The target was a YlxR domain-containing protein from Chloroflexota. Its site lay along a helix near the C-terminus, together with a neighbouring strand and nearby loops.

Target sequence: MAKNKHIPLRTCVSCGKKTAKRELLRIVATPSVGIVVDSSGRVNGRGAYVCRDGDCGSDGLHRGRVEHVLRVKLEDDNWNELTDSIIQFVETSR

Starting antibody Fv: VH: QVQLQESGPGLVKPSQTLSLTCSFSGFSLSTYGMGVGWIRQPSGKGLEWLAHINWRDRKYYNPSLKSRLTISKDTSKNQVSLKITSVTAADTAVYFCARWGVSKDNSGSWGQGTLVTVSS VL: DIQMTQSTSSLSASVGDRVTITCRASQSFTGPVNWYQQKPGKAVKLLIYWTSKLQSGVPSRFSGSGSGTDYTLTISSLQQEDFATYFCQQTLKPPYTFGQGTKLEIK

Folding the sequences together gives this model.
Amino acid sequence: MAKNKHIPLRTCVSCGKKTAKRELLRIVATPSVGIVVDSSGRVNGRGAYVCRDGDCGSDGLHRGRVEHVLRVKLEDDNWNELTDSIIQFVETSR
Amino acid sequence: QVQLQESGPGLVKPSQTLSLTCSFSGFSLSTYGMGVGWIRQPSGKGLEWLAHINWRDRKYYNPSLKSRLTISKDTSKNQVSLKITSVTAADTAVYFCARWGVSKDNSGSWGQGTLVTVSS
Amino acid sequence: DIQMTQSTSSLSASVGDRVTITCRASQSFTGPVNWYQQKPGKAVKLLIYWTSKLQSGVPSRFSGSGSGTDYTLTISSLQQEDFATYFCQQTLKPPYTFGQGTKLEIK
Repeated sequence: MAKNKHIPLRTCVSCGKKTAKRELLRIVATPSVGIVVDSSGRVNGRGAYVCRDGDCGSDGLHRGRVEHVLRVKLEDDNWNELTDSIIQFVETSR
Repeated sequence: QVQLQESGPGLVKPSQTLSLTCSFSGFSLSTYGMGVGWIRQPSGKGLEWLAHINWRDRKYYNPSLKSRLTISKDTSKNQVSLKITSVTAADTAVYFCARWGVSKDNSGSWGQGTLVTVSS
Repeated sequence: DIQMTQSTSSLSASVGDRVTITCRASQSFTGPVNWYQQKPGKAVKLLIYWTSKLQSGVPSRFSGSGSGTDYTLTISSLQQEDFATYFCQQTLKPPYTFGQGTKLEIK
């Protein structure tokens, strides 16, 4: 009996869509550089995942949800930096 | 097609405010994800990032200079301005503006730079 | 803040050489890192974005790689026009710091 290939699934923190991990943008809380986009998938820390499409990384992204998933508190500057970084990452990767 | 050009005073006396303008064409700061930044280079030295402003009017400054810097935009004129207060000789440099990291095809567009000398 | 260090300020090489220029981040991060070329009298030119992606119009002899703290620009077969100063930059989050530059000179 053939088994499906193991494909890790993750849920978008904004819209709740469940899809392959590689199709989502990972954000990670790190002690060294704070909360950043993780393009490698190798950064240690708790991750949150966001769709690369639509407004999930912009107007659809809510600070409270991100804080909850990552178990962190964000200041306004940290939030602004993160949301701008997500948009830059998405626009550059297109 | 994308072009940026810096304009500035050339010579500024110590303690005065340096005002720079970046005029650009081929893109708009009203476009989603777009930004413009300022970089400077003292003679014979490396590049120093100064400030960045984006389409949401969010402003980011080099922390070592933050108290002296003000960046602003006029989207209708395709212009971004930078002011540096209380200048000293250490602010003598070539100043560049650049479209910043937004498009994979055009993220590296820089102006030619403008020399600003701070001298008595 | 993430600082970028290019510990080699000047590097001598001959046409045809393989050249590697190194950039080290003060903290392990995900990237991305950009690489720029600067020649006197010329506009600064983006060579590599997103650590390893070649900018349109840049010769394929240029390549970038790296992760964590260590990032490199490689020129596989140096040409006469490649003698210039090269800068790295972290583009993950503000402040978008540059390395100090590495001047590539004719041996």

All structures and changes in binding were computed, and none was measured. Numbering ran sequentially along each chain, and each design was made from the best one so far, called the template.

The first design carried light-chain F29I+L92I+Y96F. In the template, F29 rested on target V33, L92 met target V36 and hydrogen-bonded to S85 through its backbone, and Y96 grazed target Q88. Taken as a whole, the variant was predicted to bind less tightly than the template and was dropped. It could not be placed reliably on the target, and the loss could not be assigned to any one edit.

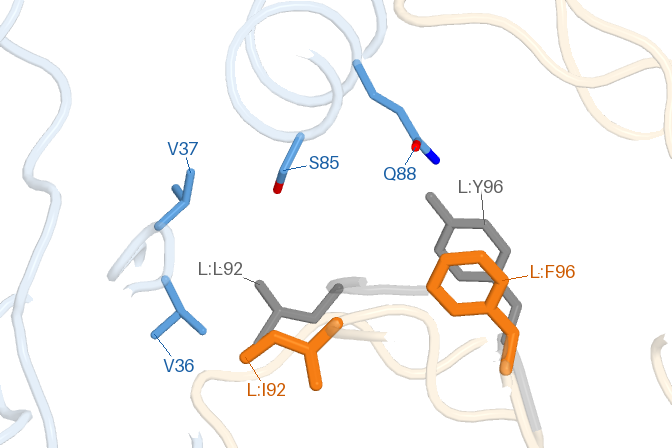
Light-chain L92I+Y96F laid onto the template's pose near target V36, V37, S85 and Q88, with old side chains gray, new ones orange and target residues blue. These views use one predicted model apiece and draw its polar contacts as dashes; a bond that most other predictions lack is treated as absent in the text.

Light-chain G31N changed a CDR-L1 glycine that had no lasting contact with the target. The edit made for better predicted binding and entered the template. The asparagine only brushed target S39, but elsewhere heavy-chain V102 met target Q88, and light-chain K53 and T91 gained hydrogen bonds to target T92 and Q88, respectively. Some contacts with target V33, V43 and S58 were lost. Replacing a flexible glycine may have reshaped the loop and shifted the binder toward the helix.

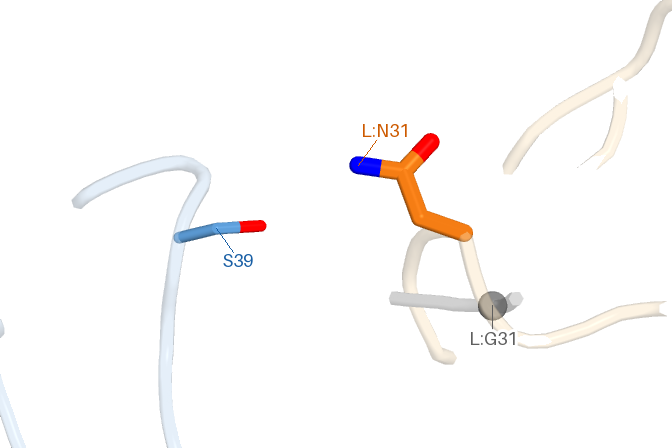
Light-chain G31N beside target S39, with the earlier binder laid onto the new pose.

Heavy-chain S107R replaced a CDR-H3 serine that did not consistently reach the target. Applied to the template, it favored binding in the model and was kept. The arginine hydrogen-bonded to target T92, and heavy-chain V102 gained contact with target I87. The longer side chain probably spanned a gap that serine could not.

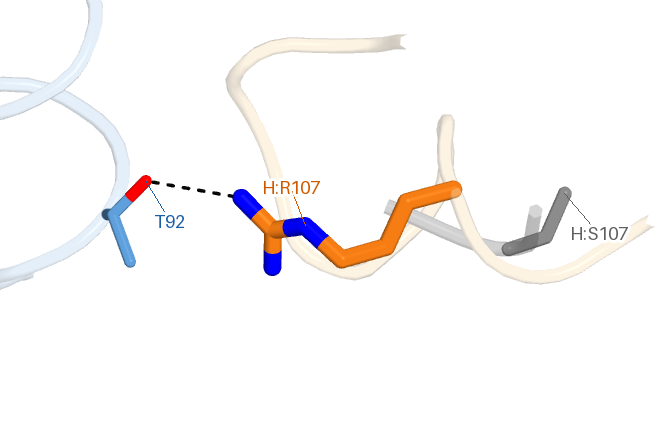
Heavy-chain S107R beside target T92.

The next design combined heavy-chain Y32R with light-chain F29Y+T30I. Y32, in CDR-H1, lay against target I87 and E91, while F29 touched target V33 and V43, and T30 skimmed target S39 and S40. Computationally, this binder bound unfavorably compared with the template and was set aside. The arginine stayed on target I87, formed a salt bridge with E91 and hydrogen-bonded to S58, but neither new light-chain residue held a contact. Some heavy-chain contacts with target N80, D84 and I87 also lapsed, and together the losses apparently outweighed the new charge pair.

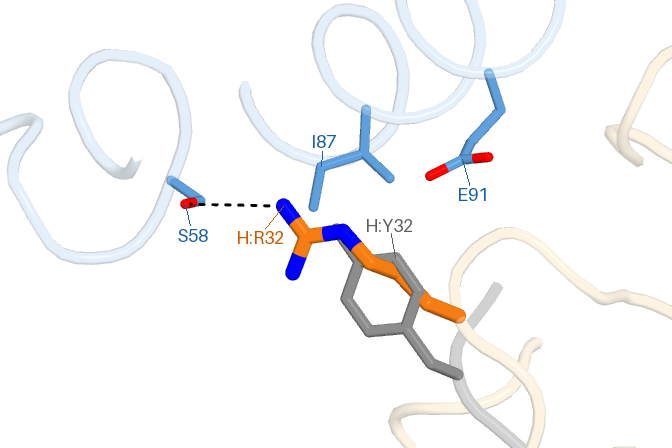
Heavy-chain Y32R with target S58, I87 and E91.

Heavy-chain W55L was tried with light-chain Y49L+Y96D. W55, in CDR-H2, covered target I87, the framework residue Y49 leaned on target T92, and Y96 had no regular partner. Engineered into the template, these edits greatly loosened predicted binding and were discarded. No dependable pose emerged. Lost aromatic surface and a new charge near the usual junction of the heavy and light chains were both plausible causes.

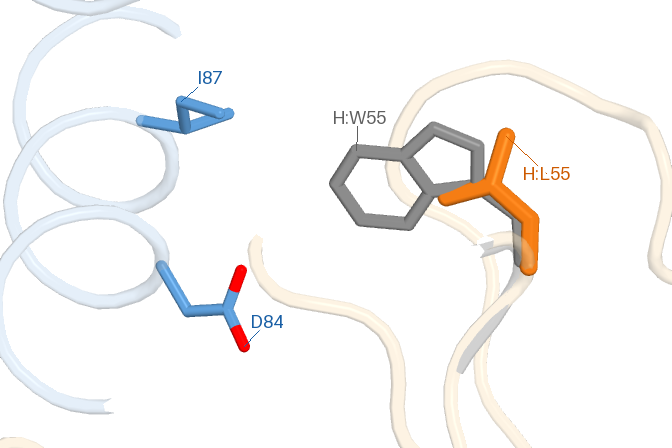
Heavy-chain W55L laid onto the template's pose near target D84 and I87.

Heavy-chain Y60K altered a CDR-H2 tyrosine that lay across target E81 and D84, hydrogen-bonding to D84 and the backbone of N80. Taken alone, the variant was expected to bind far less tightly, so the tyrosine stayed. The model found no trustworthy placement. Although lysine might seem suited to an acidic patch, its charge presumably could not replace a flat ring holding a hydroxyl in position.

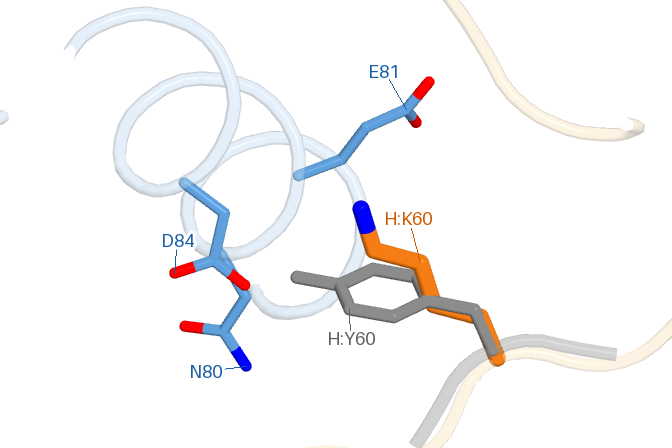
Heavy-chain Y60K laid onto the template's pose near target N80, E81 and D84.

Heavy-chain Y32E returned to the tyrosine resting on target I87 and E91. The edit made computed binding much worse and was not kept. The glutamate scarcely reached I87, and heavy-chain R58 and Y60 lost hydrogen bonds around target N80 and T83. Removing the ring likely cost packing, and the new negative charge may have been repelled by target E91.

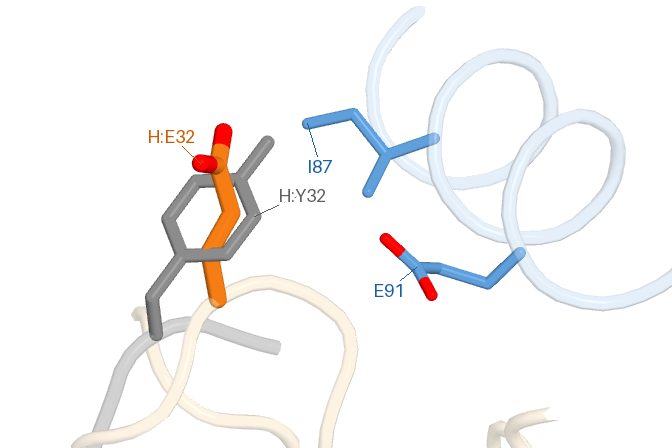
Heavy-chain Y32E with target I87 and E91.

Heavy-chain R58L replaced a CDR-H2 arginine that packed against target N80, hydrogen-bonded to N80 and T83, and formed a salt bridge with D84. Applied to the template, it disfavored modelled binding and was dropped. Leucine retained only the packing against N80, while heavy-chain R56 picked up a hydrogen bond to target T83. This polar part of the helix seemed to need more than a hydrocarbon could offer.

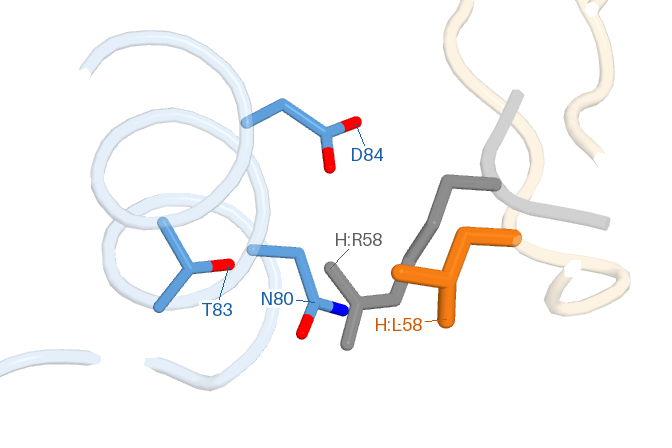
Heavy-chain R58L with target N80, T83 and D84.

Heavy-chain R58K exchanged the same arginine, the partner of target N80, T83 and D84, for another positive residue. Computationally, this binder compared very unfavorably with the template, which stood unchanged. Its pose was too uncertain for contacts to be read. Charge alone appeared insufficient, perhaps because lysine lacks arginine's flat hydrogen-bonding group.

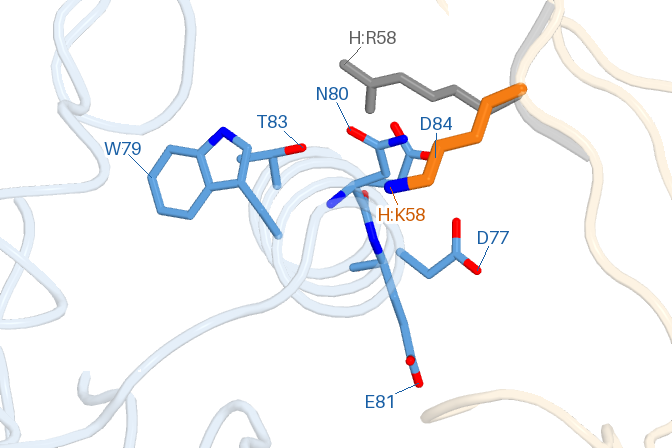
Heavy-chain R58K laid onto the template's pose near target N80, E81, T83 and D84.

Heavy-chain W55V changed only the tryptophan over target I87. Engineered into the template, it sharply loosened predicted binding and was rejected. The binder took up no convincing position. Valine is hydrophobic but short and branched, so the result suggested that the breadth and reach of the indole ring mattered.

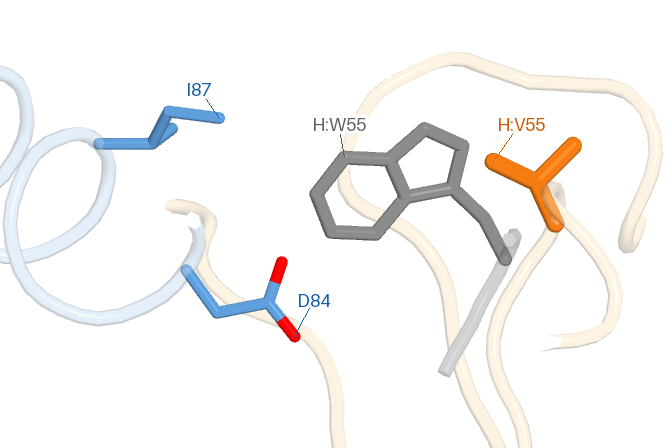
Heavy-chain W55V with target D84 and I87.

Heavy-chain R58H put an imidazole ring where the arginine had engaged target N80, T83 and D84. On its own, the edit was predicted to give tighter binding, and this design became the template. Histidine packed against N80 and D84 and hydrogen-bonded to D84, while heavy-chain Y60 gave up its packing on that aspartate. Read alongside leucine and lysine, this suggested that a planar hydrogen-bonding group mattered more here than a salt bridge.

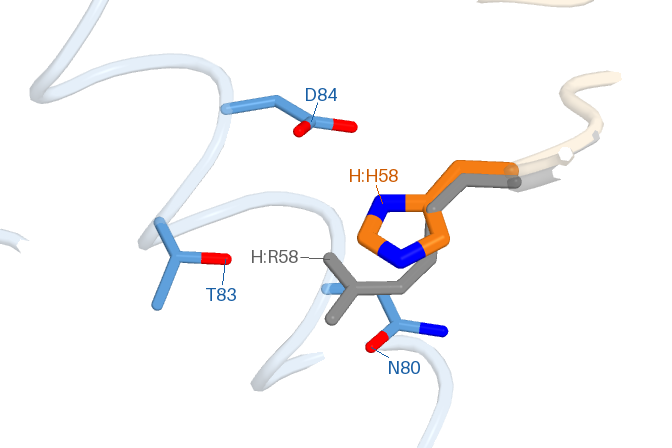
Heavy-chain R58H with target N80, T83 and D84.

Light-chain W50T replaced a CDR-L2 tryptophan spread over target Q88, F89, T92 and S93. The edit left predicted binding about the same, and the template kept its tryptophan. Threonine only grazed T92, and a few other contacts with the helix lapsed, but light-chain F29 settled against target T30, V33 and V43. That new packing may have offset the losses.

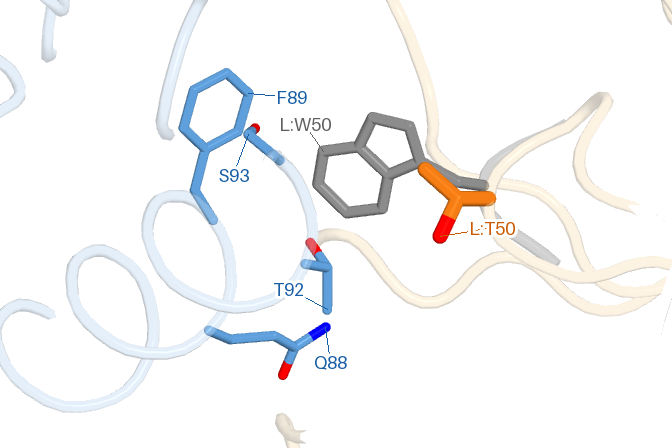
Light-chain W50T with target Q88, F89, T92 and S93.

Heavy-chain R107S restored the starting serine where the arginine by now made only glancing contact with target T92. Applied to the template, it was roughly binding-neutral in the model, and the arginine stayed. Serine made no persistent contact. The arginine's earlier advantage had apparently faded along with its hydrogen bond, suggesting that its value depended on the rest of the interface.

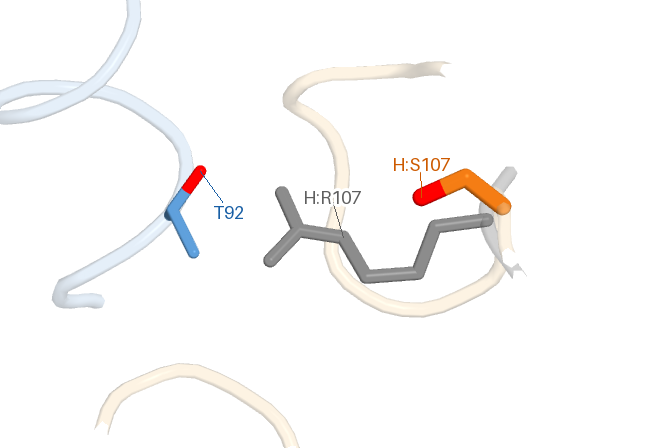
Heavy-chain R107S beside target T92.

Heavy-chain R56G changed a CDR-H2 arginine that, in this template, hydrogen-bonded to target T83 and formed a salt bridge with D84. Computationally, the binder carrying it bound far less favorably and was discarded. No reliable pose was obtained. Glycine could supply neither interaction, and it may also have slackened the loop carrying heavy-chain W55, H58 and Y60.

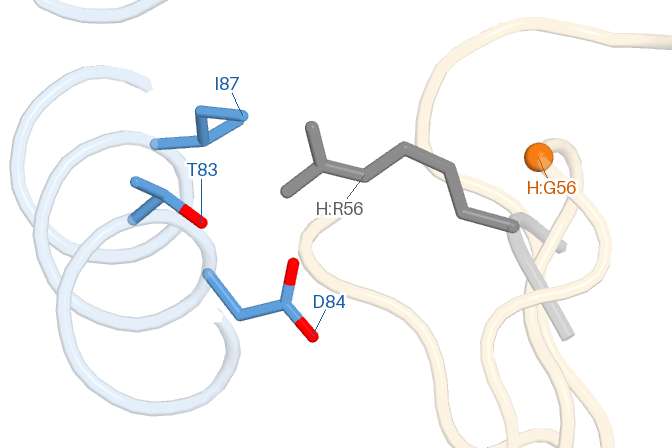
Heavy-chain R56G with target T83, D84 and I87.

Heavy-chain Y32F+R107K came together with light-chain L92F. Y32 lay on target I87 and E91, R107 brushed target T92, and L92, in CDR-L3, touched target F89. Engineered into the template, the edits tightened predicted binding, and all were carried forward. Heavy-chain F32 and K107 kept their predecessors' contacts, while light-chain F92 reached target V36 as well as F89. Fuller packing between strand and helix was a plausible reason, although no design isolated that edit.

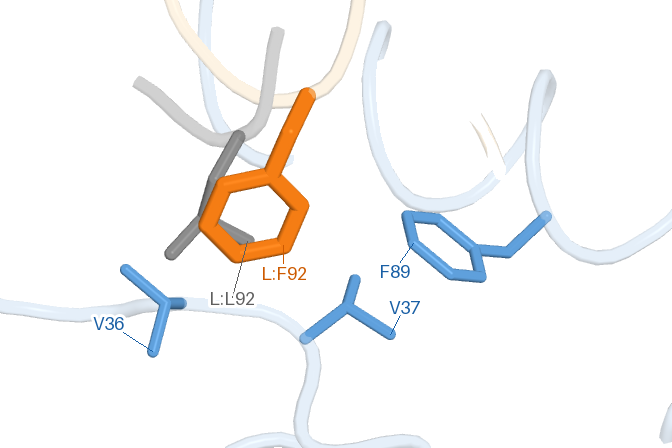
Light-chain L92F with target V36, V37 and F89.

Light-chain F92D replaced the phenylalanine lying against target V36 and F89. Taken alone, the variant was expected to bind far less tightly and was dropped. Aspartate found no stable partner, and light-chain T30, P32 and T91 lost contacts with target S39, F89 and Q88, respectively. A short, charged side chain probably suited this hydrophobic patch poorly and unsettled its neighbours.

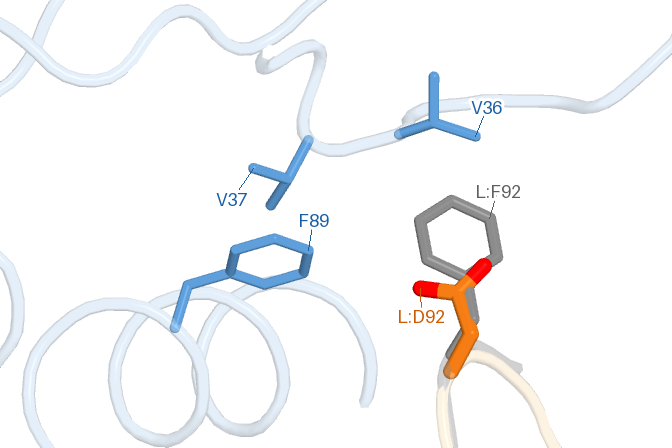
Light-chain F92D with target V36, V37 and F89.

The best design overall carried heavy-chain Y32F+R58H+S107K and light-chain G31N+L92F relative to the start. It was predicted to bind far better than the starting Fv, and its interface was modelled with confidence.

Final sequence: VH: QVQLQESGPGLVKPSQTLSLTCSFSGFSLSTFGMGVGWIRQPSGKGLEWLAHINWRDHKYYNPSLKSRLTISKDTSKNQVSLKITSVTAADTAVYFCARWGVSKDNKGSWGQGTLVTVSS VL: DIQMTQSTSSLSASVGDRVTITCRASQSFTNPVNWYQQKPGKAVKLLIYWTSKLQSGVPSRFSGSGSGTDYTLTISSLQQEDFATYFCQQTFKPPYTFGQGTKLEIK

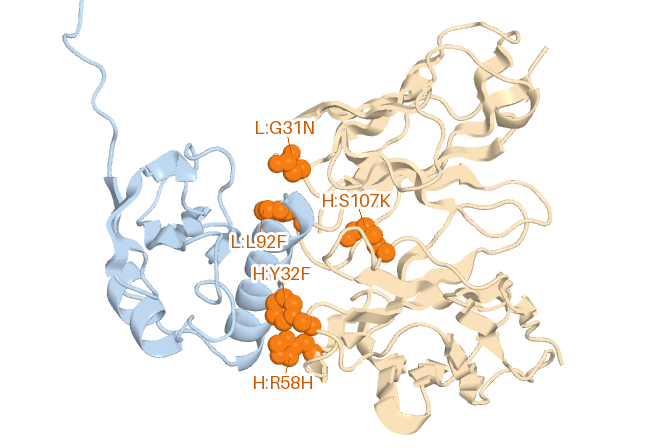
The whole final complex, with the target pale blue, the binder pale orange and the side chains that differ from the start shown as orange spheres.

The predictions favored a binder that followed the target helix and matched its changing chemistry. At the polar end, around target N80, E81, T83 and D84, they favored hydrogen-bonding side chains in CDR-H2: heavy-chain R56, H58 and Y60, accompanied by the unedited N54. Over target I87 they favored aromatic rings, with tryptophan at heavy-chain 55 and phenylalanine or tyrosine at heavy-chain 32. Target V36 and F89 were best matched by a large hydrophobic residue at light-chain 92. Asparagine was preferred to glycine at light-chain 31, probably for an indirect effect, while light-chain 50 and heavy-chain 107 tolerated smaller residues in a later template.

The predictions argued against acidic residues at heavy-chain 32 or light-chain 92, against shrinking heavy-chain W55 or R56, and against leucine at heavy-chain 58. They also disfavored lysine at heavy-chain 58 and 60, where shape and hydrogen-bond geometry appeared to count for more than opposing the target's negative charge.